Interviewer: The target is a MarR family winged helix-turn-helix transcriptional regulator from Pseudomonadota.
Target sequence: MLSVTRECALLPAMKNDDLFKLICLTRPLLQEIELAVQENLIGTGLTVGMRAVLQILFLHGPMTVPSLARQLEIQRQYVQELVNRNCEEGYTARESNPAHKRSFLIALTPKGKALIGQVLDSEFANIETFSHDISHEDVLVALRVSNQILEGFRILNRRDD
Starting binder: SSEEELIRGGAEFYRRQAFGEPSDNADEELEAVFLRAFPNATPEEVQAYKAAYDRAFLLSILDISLTPEDVGRLALDYYLAR

Backbone model:
Amino acid sequence: MLSVTRECALLPAMKNDDLFKLICLTRPLLQEIELAVQENLIGTGLTVGMRAVLQILFLHGPMTVPSLARQLEIQRQYVQELVNRNCEEGYTARESNPAHKRSFLIALTPKGKALIGQVLDSEFANIETFSHDISHEDVLVALRVSNQILEGFRILNRRDD
Amino acid sequence: SSEEELIRGGAEFYRRQAFGEPSDNADEELEAVFLRAFPNATPEEVQAYKAAYDRAFLLSILDISLTPEDVGRLALDYYLAR
Repeated sequence: MLSVTRECALLPAMKNDDLFKLICLTRPLLQEIELAVQENLIGTGLTVGMRAVLQILFLHGPMTVPSLARQLEIQRQYVQELVNRNCEEGYTARESNPAHKRSFLIALTPKGKALIGQVLDSEFANIETFSHDISHEDVLVALRVSNQILEGFRILNRRDD
Repeated sequence: SSEEELIRGGAEFYRRQAFGEPSDNADEELEAVFLRAFPNATPEEVQAYKAAYDRAFLLSILDISLTPEDVGRLALDYYLAR
């Protein structure tokens, strides 16, 4: 498969196919987003992974390690490492789980909530430098199409396991 | 030994409940952990172990340096000291 950094001339039957162009954009888009997130974290002591855990907790509230792993779509063991690092820095803590008394939830501390709140505010400010030129209507269409593509690949990847 | 088996079983139970999917049958699972190590235990001894385990678990909420094996050992130690 050709990357977006290569000309699509190697796929002449598909070079005007806008769907494949959109799919090919996903890799460079992810790379640029990750670079911007990394730049915004300079001086905070957070890695991209640590930030991702804090963001999920900020959005959804306290949750178990398996729930974090599902939200982040990464392996549970890696989430445990990220949670441990965040706990060591005082950004998250374990809390009792009222639904299951012998398990715990991971929750933001006040220090962690303040930090991720500032990080997210800075990220939104950075996005605003170019989001003015993107219509809300186009965003809703892009969301629908992106979800259709994502679901299509999920179906392909699950069939004939 | 029975004590070594209990420590291992307690650590495995902690790992499953704290870092795996919590289960709705956690009481029965914990009781099974104790009975595997002490098959002739009385109901009173089973309940005493569950209380000891819960004490060790609560410490693990406050002290994240405790490994699952530390929790298993603390649960045994609290049970023996009852």
Everything we discuss, structures and outcomes alike, is computed; none of it was measured in an assay.

Interviewer: The first mutant is Y14F+D54P. On the binder's first helix, Y14 hydrogen-bonds to the target's R94; on its third helix, D54 forms salt bridges with the target's K101 and R102. Does the pair reduce the binder's affinity for the target?

Designer: Yes, the predictions reduce it by a wide margin, and the model no longer settles on a confident placement. Phenylalanine lacks the hydroxyl and proline the negative charge, so both polar links probably go, though the pair can't say which matters more. The starting design stays as the current lead.

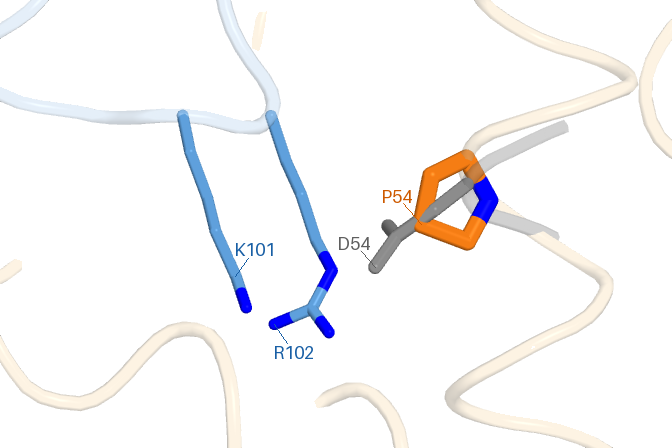
Close-up of D54P laid onto the earlier design's pose, with the old side chain gray, the new one orange and the target's K101 and R102 blue. Throughout, dashed lines are the polar contacts of just the one model drawn; the text goes by what most predictions agree on, which may be fewer bonds.

Interviewer: Next is F13L+E21D+F57L+I61V. F13, on helix 1, packs against the target's R102. E21, in the loop after it, packs on P66 and pairs with R70. On helix 3, F57 covers R102, S103 and F104, while I61 sits on R94 and S96. Would this likely compromise the hold of the binder on the target?

Designer: Yes, the predicted hold is badly compromised, with no trustworthy pose left. All four replacements are smaller, and two give up an aromatic ring, so the surface is probably less well filled. No single mutation can be blamed, and the current lead is unchanged.

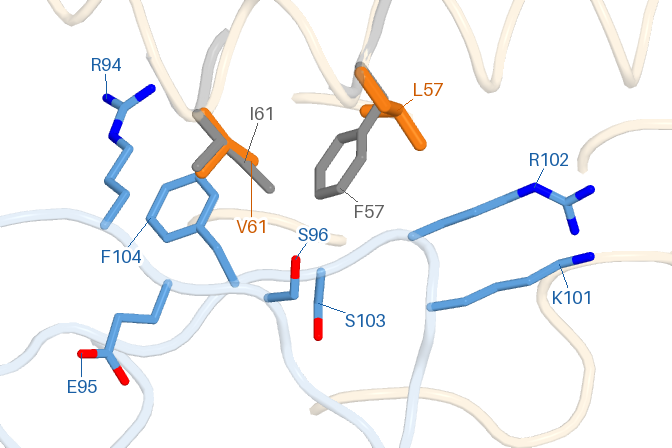
Close-up of F57L and I61V laid onto the earlier design's pose, near the target's R94, S96, R102, S103 and F104.

Interviewer: Now a smaller set, E21T+I61V. E21 still pairs with the target's R70 and packs on P66; I61 still packs on R94 and S96. Say whether this hurts or helps binding.

Designer: It hurts, and the predicted loss is again large, with the placement uncertain. Threonine has no charge to offer R70, which may be part of it, but I61V came along too. We keep the current lead.

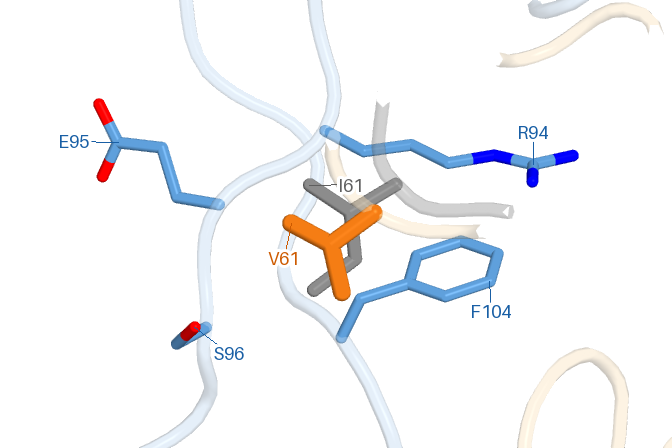
Close-up of I61V, near the target's R94, E95, S96 and F104.

Interviewer: Then F13Q+Y14L+F19P+I61W. The new position is F19, near the end of helix 1, which packs on the target's Q80 and F104. F13 packs on R102, Y14 hydrogen-bonds to R94, and I61 rests on R94 and S96. True or false: this mutant would boost the binder's affinity for the target.

Designer: False; predicted affinity goes down, far down, and no reliable pose survives. Proline tends to disrupt helices, so F19P is a plausible culprit, but three other contact residues change with it. The current lead stands.

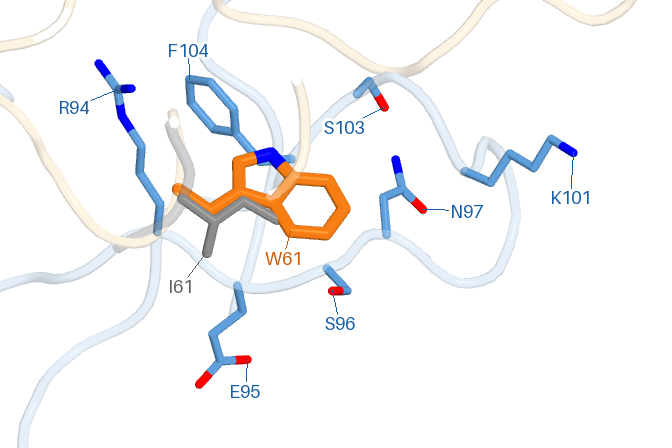
Close-up of I61W laid onto the earlier design's pose, near the target's R94, S96, S103 and F104.

Interviewer: A single mutation now, K50Q. K50 is on helix 3, its positive charge close to the target's R102, which is also positive. If you can, please tell me: does the binder become less sticky toward the target?

Designer: No, it is predicted to be about equally sticky. Q50 only grazes R102. Removing the like charge sounds useful, but any relief is apparently too small to show. This mutant doesn't replace the current lead.

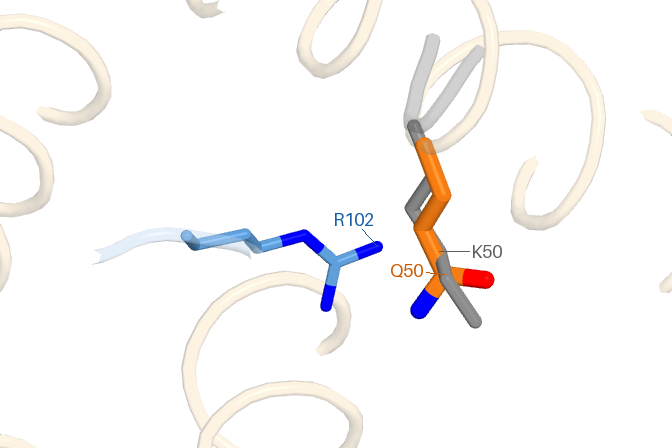
Close-up of K50Q, near the target's R102.

Interviewer: K50Q returns in R16E+F19L+K50Q+A52S. R16 on helix 1 and A52 on helix 3 have no steady target contact. F19 packs on the target's Q80 and F104, and K50 sits near R102. Does this variant hold on to the target more tightly?

Designer: Seemingly yes; it is predicted to be better, so all four mutations carry forward into a new current lead. Yet the contacts don't explain it. L19 keeps F104 but loses Q80, Q50 barely reaches R102, and E21 no longer packs on P66, though it still pairs with R70. K50Q alone made no difference, so the gain lies elsewhere in the set or in the combination.

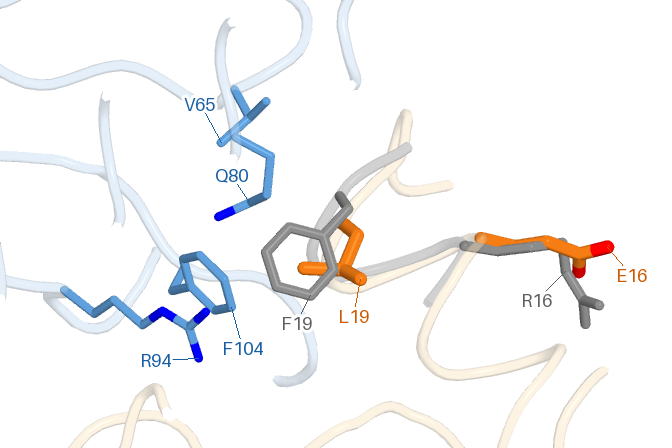
Close-up of F19L and R16E, near the target's V65, Q80, R94 and F104.

Interviewer: On that lead, E21V alone. E21's remaining contact is its salt bridge with the target's R70. Does E21V reduce the binder's affinity for the target?

Designer: Yes, the predictions reduce it, plainly but without losing the pose. V21 packs on P66 instead. Valine has no charge to pair with R70, and the greasy contact probably doesn't make up for that. The current lead keeps E21.

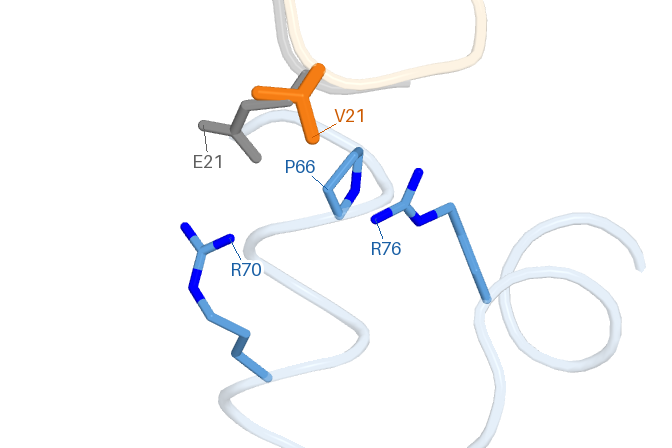
Close-up of E21V, near the target's P66, R70 and R76.

Interviewer: Next, A18Y+P22G+S23A+D27V. A18, on helix 1, packs on the target's F104. In the loop, P22 packs on H100 and S103, and S23 just brushes H100. D27, on helix 2, forms a salt bridge with R102. Would this likely compromise the hold of the binder?

Designer: Yes, the computed hold is severely compromised, and the pose is lost. D27V removes a negative charge facing R102, and A18Y puts a bulky ring where a small side chain sat. Either could be harmful, but the set doesn't separate them. The lead is unchanged.

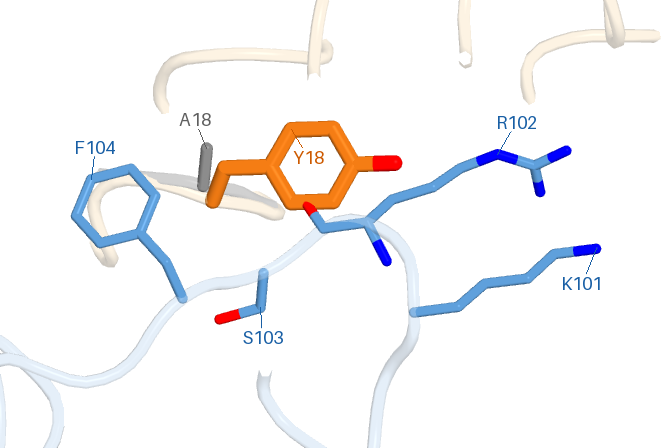
Close-up of A18Y laid onto the earlier design's pose, near the target's K101, R102, S103 and F104.

Interviewer: D54 comes up again, this time alone, as D54L. In the current lead it forms a salt bridge with the target's R102. Say whether D54L hurts or helps.

Designer: It hurts, with a large predicted loss and no confident placement. Leucine is similar in size to aspartate but uncharged, so the missing negative charge is the likely reason. That also fits the failure of the earlier mutant carrying D54P. D54 stays in the lead.

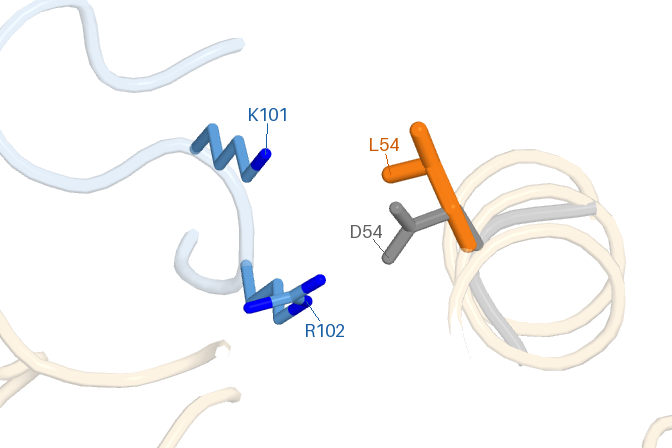
Close-up of D54L laid onto the earlier design's pose, near the target's K101 and R102.

Interviewer: Now S23D, in the loop. S23 only brushes the target's H100. True or false: S23D would boost the binder's affinity for the target.

Designer: False; predicted affinity stays about level. D23 does gain a hydrogen bond to H100, but through its backbone, so the new acidic side chain isn't what makes it. The current lead keeps serine.

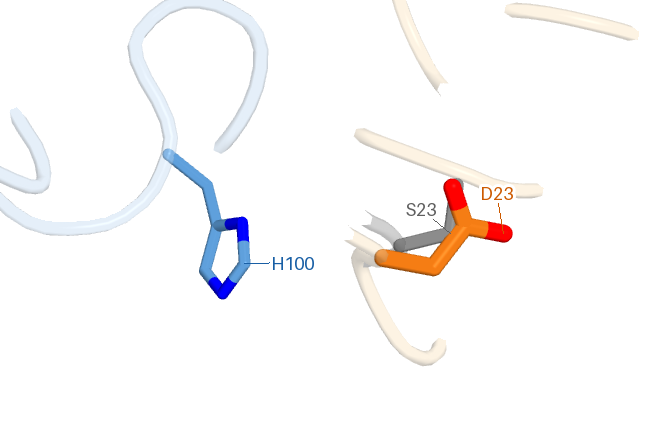
Close-up of S23D, near the target's H100.

Interviewer: Next is G20L+P22W+Y53D+F57L. G20, in the loop, lightly touches the target's P66 and R76, and P22 packs on H100 and S103. On helix 3, Y53 packs on R102, and F57 on R102, S103 and F104. Does the binder become less sticky?

Designer: Yes, much less sticky by prediction, with no dependable pose. Y53D and F57L both remove aromatic rings that lie against R102, a probable cost even though aspartate brings a negative charge. The two loop mutations may share the blame. We stay with the current lead.

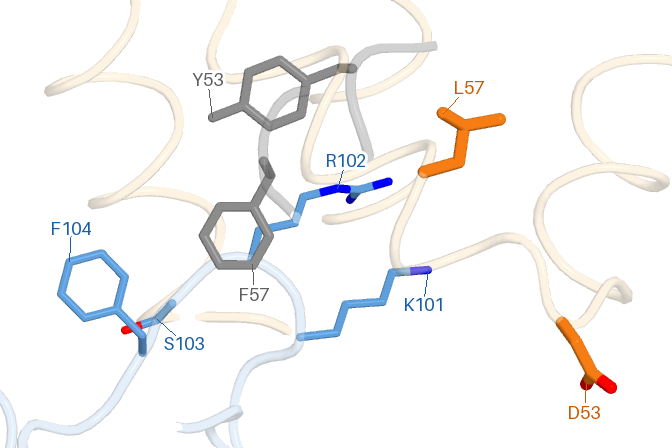
Close-up of F57L and Y53D laid onto the earlier design's pose, near the target's K101, R102, S103 and F104.

Interviewer: Then L19A+Y53M. L19 packs on the target's F104 and Y53 on R102. Does this variant hold on to the target more tightly?

Designer: Seemingly not; its predicted grip loosens drastically, and the placement is no longer confident. Alanine is probably too small to cover F104 as leucine does, and methionine has no ring for R102. The two losses can't be told apart. The lead stays put.

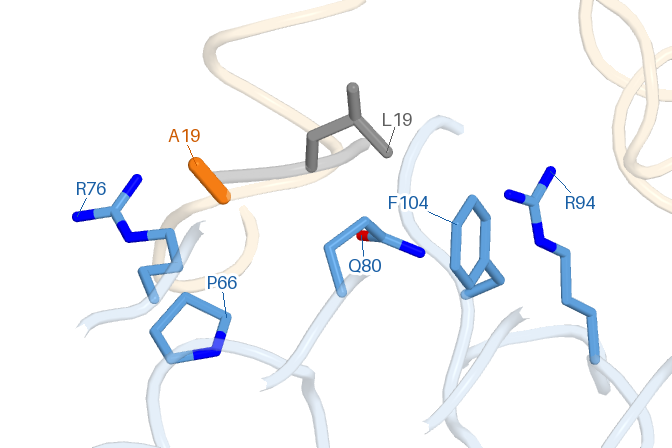
Close-up of L19A laid onto the earlier design's pose, near the target's Q80, R94 and F104.

Interviewer: Now A26W+I64Y. A26, on helix 2, barely reaches the target's R102. I64, just past helix 3, packs on R94. Does this mutant reduce the binder's affinity?

Designer: Yes, the model reduces it greatly and loses the pose. Both new side chains are much bulkier, so crowding is a fair guess, at one site or both. The current lead keeps A26 and I64.

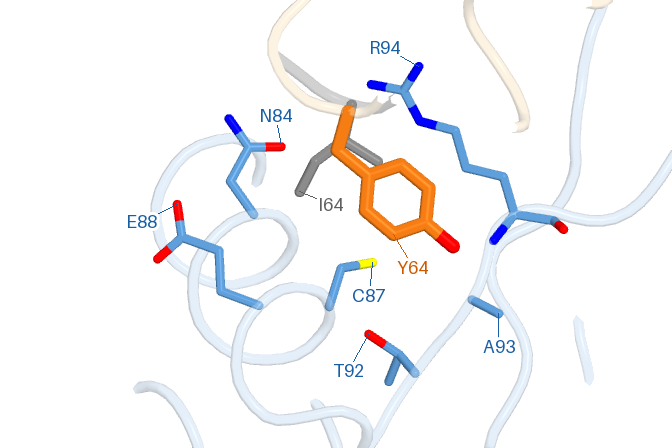
Close-up of I64Y laid onto the earlier design's pose, near the target's N84, C87, E88 and R94.

Interviewer: Position 26 changes again in Q17L+G20D+A26Q+S60E. Q17 on helix 1 and S60 on helix 3 use their backbones to hydrogen-bond to the target's S103 and R94. G20 grazes P66 and R76, and A26 grazes R102. Would this likely compromise the binder's hold?

Designer: Yes, the expected hold is heavily compromised, without a credible pose. Backbone bonds don't depend directly on the side chain, so the contacts alone don't explain the failure, and four mutations at once hide its source. No change to the lead.

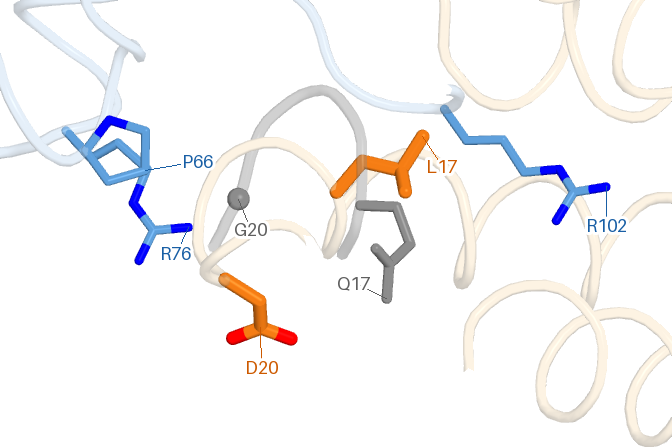
Close-up of Q17L and G20D laid onto the earlier design's pose, near the target's P66, R76 and R102.

Interviewer: Next, A18L+L19D+P22V+S60T. A18 and L19 both pack on the target's F104, P22 packs on H100 and S103, and S60 makes its backbone bond to R94. Does it hurt or help?

Designer: It hurts, by a large predicted margin, and the pose is gone. L19D puts a charge against the greasy ring of F104, a likely mismatch, though the other three aren't cleared. The current lead remains.

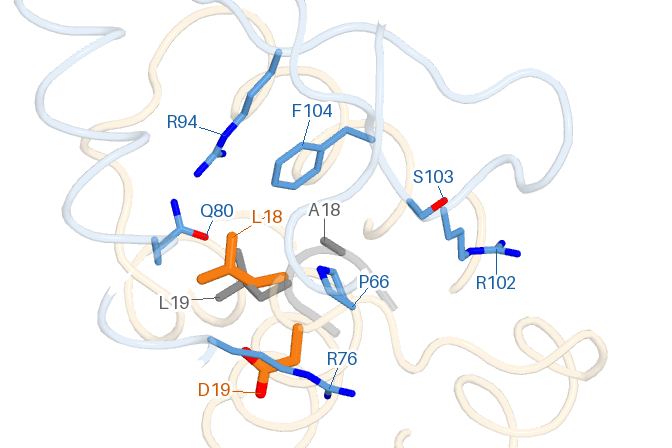
Close-up of A18L and L19D, near the target's Q80, R94, S103 and F104.

Interviewer: Let's take A26Q alone. A26 barely touches the target's R102. True or false: it would boost the binder's affinity.

Designer: True, predicted affinity goes up, and A26Q joins the current lead. Q26 packs on H100 and R102, and its side chain hydrogen-bonds to S103 and to the backbone of K101 and R102. A longer, polar side chain probably suits this polar loop. It also suggests that A26Q wasn't what sank the earlier four-part mutant.

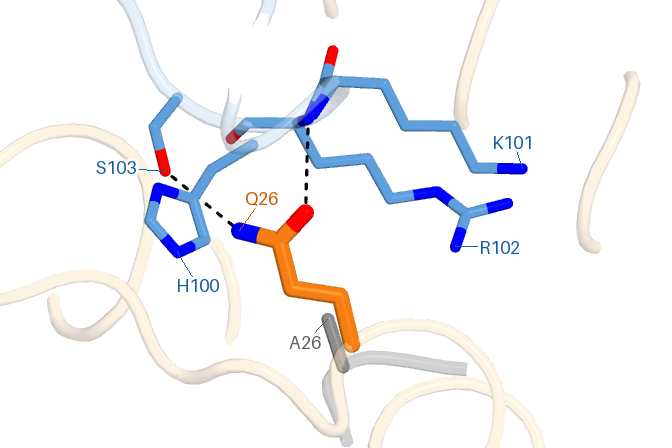
Close-up of A26Q, near the target's H100, K101, R102 and S103.

Interviewer: Now G10A+L62K. G10 is on helix 1 and L62 on helix 3, and neither steadily touches the target. Does the binder become less sticky?

Designer: No, it is predicted to become stickier, and both mutations enter the current lead. A10 and K62 make no steady contact either, so the interface doesn't explain it. Alanine favors a helix more than glycine does, which might help, but neither mutation was tried alone.

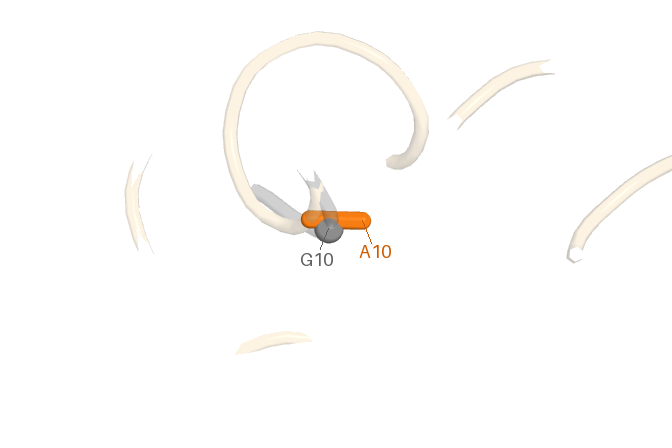
Close-up of G10A, with no target residue close enough to be drawn.

Interviewer: And Q26L? Q26 now packs on the target's H100 and R102 and hydrogen-bonds through its side chain to S103 and the backbone of R102. Does Q26L hold on more tightly?

Designer: Seemingly not; its predicted grip loosens a great deal. L26 still packs on H100 and R102, and its backbone bonds to R102, but the side-chain hydrogen bonds are gone. Leucine can't make them, which is probably the cost. The current lead keeps Q26.

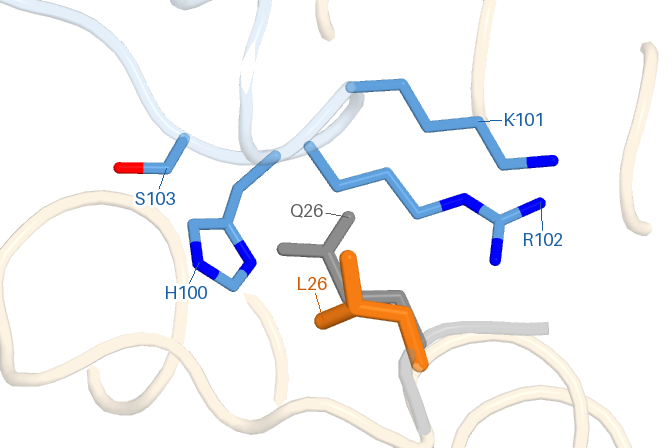
Close-up of Q26L, near the target's H100, K101, R102 and S103.

Interviewer: So which design finishes best?

Designer: The lead carrying G10A, R16E, F19L, A26Q, K50Q, A52S and L62K, predicted to be far better than the start.
Final binder: SSEEELIRGAAEFYREQALGEPSDNQDEELEAVFLRAFPNATPEEVQAYQASYDRAFLLSIKDISLTPEDVGRLALDYYLAR

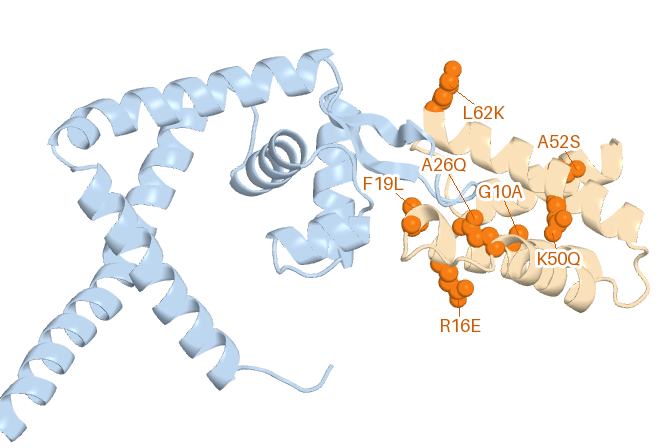
The whole final complex, with the target pale blue, the binder pale orange and the side chains that differ from the start as orange spheres.

Interviewer: What does this target want from a binder?

Designer: The predictions favor negative charge facing its arginines. D54 near R102 and E21 near R70 have the clearest support, since each suffers when replaced alone by an uncharged residue. D27 also pairs with R102 and K101, but was only changed within a group.

Position 26 wants a side chain that both reaches and hydrogen-bonds: glutamine beats alanine, and leucine fails despite packing.

Around R102, keep the aromatic rings of F13, Y53 and F57. Against F104, keep A18 small and L19 greasy. I61 and I64 cover R94, where Y14 adds a hydrogen bond. Every mutant that altered these failed, except the one with F19L, but always in company, so this advice is less certain.

Avoid trading the acids for greasy residues, and be wary of changing several contact residues at once. Positions 23 and 50 look tolerant: S23D and K50Q alone changed little. Some of the gain came from mutations away from the interface, for reasons the contacts don't show.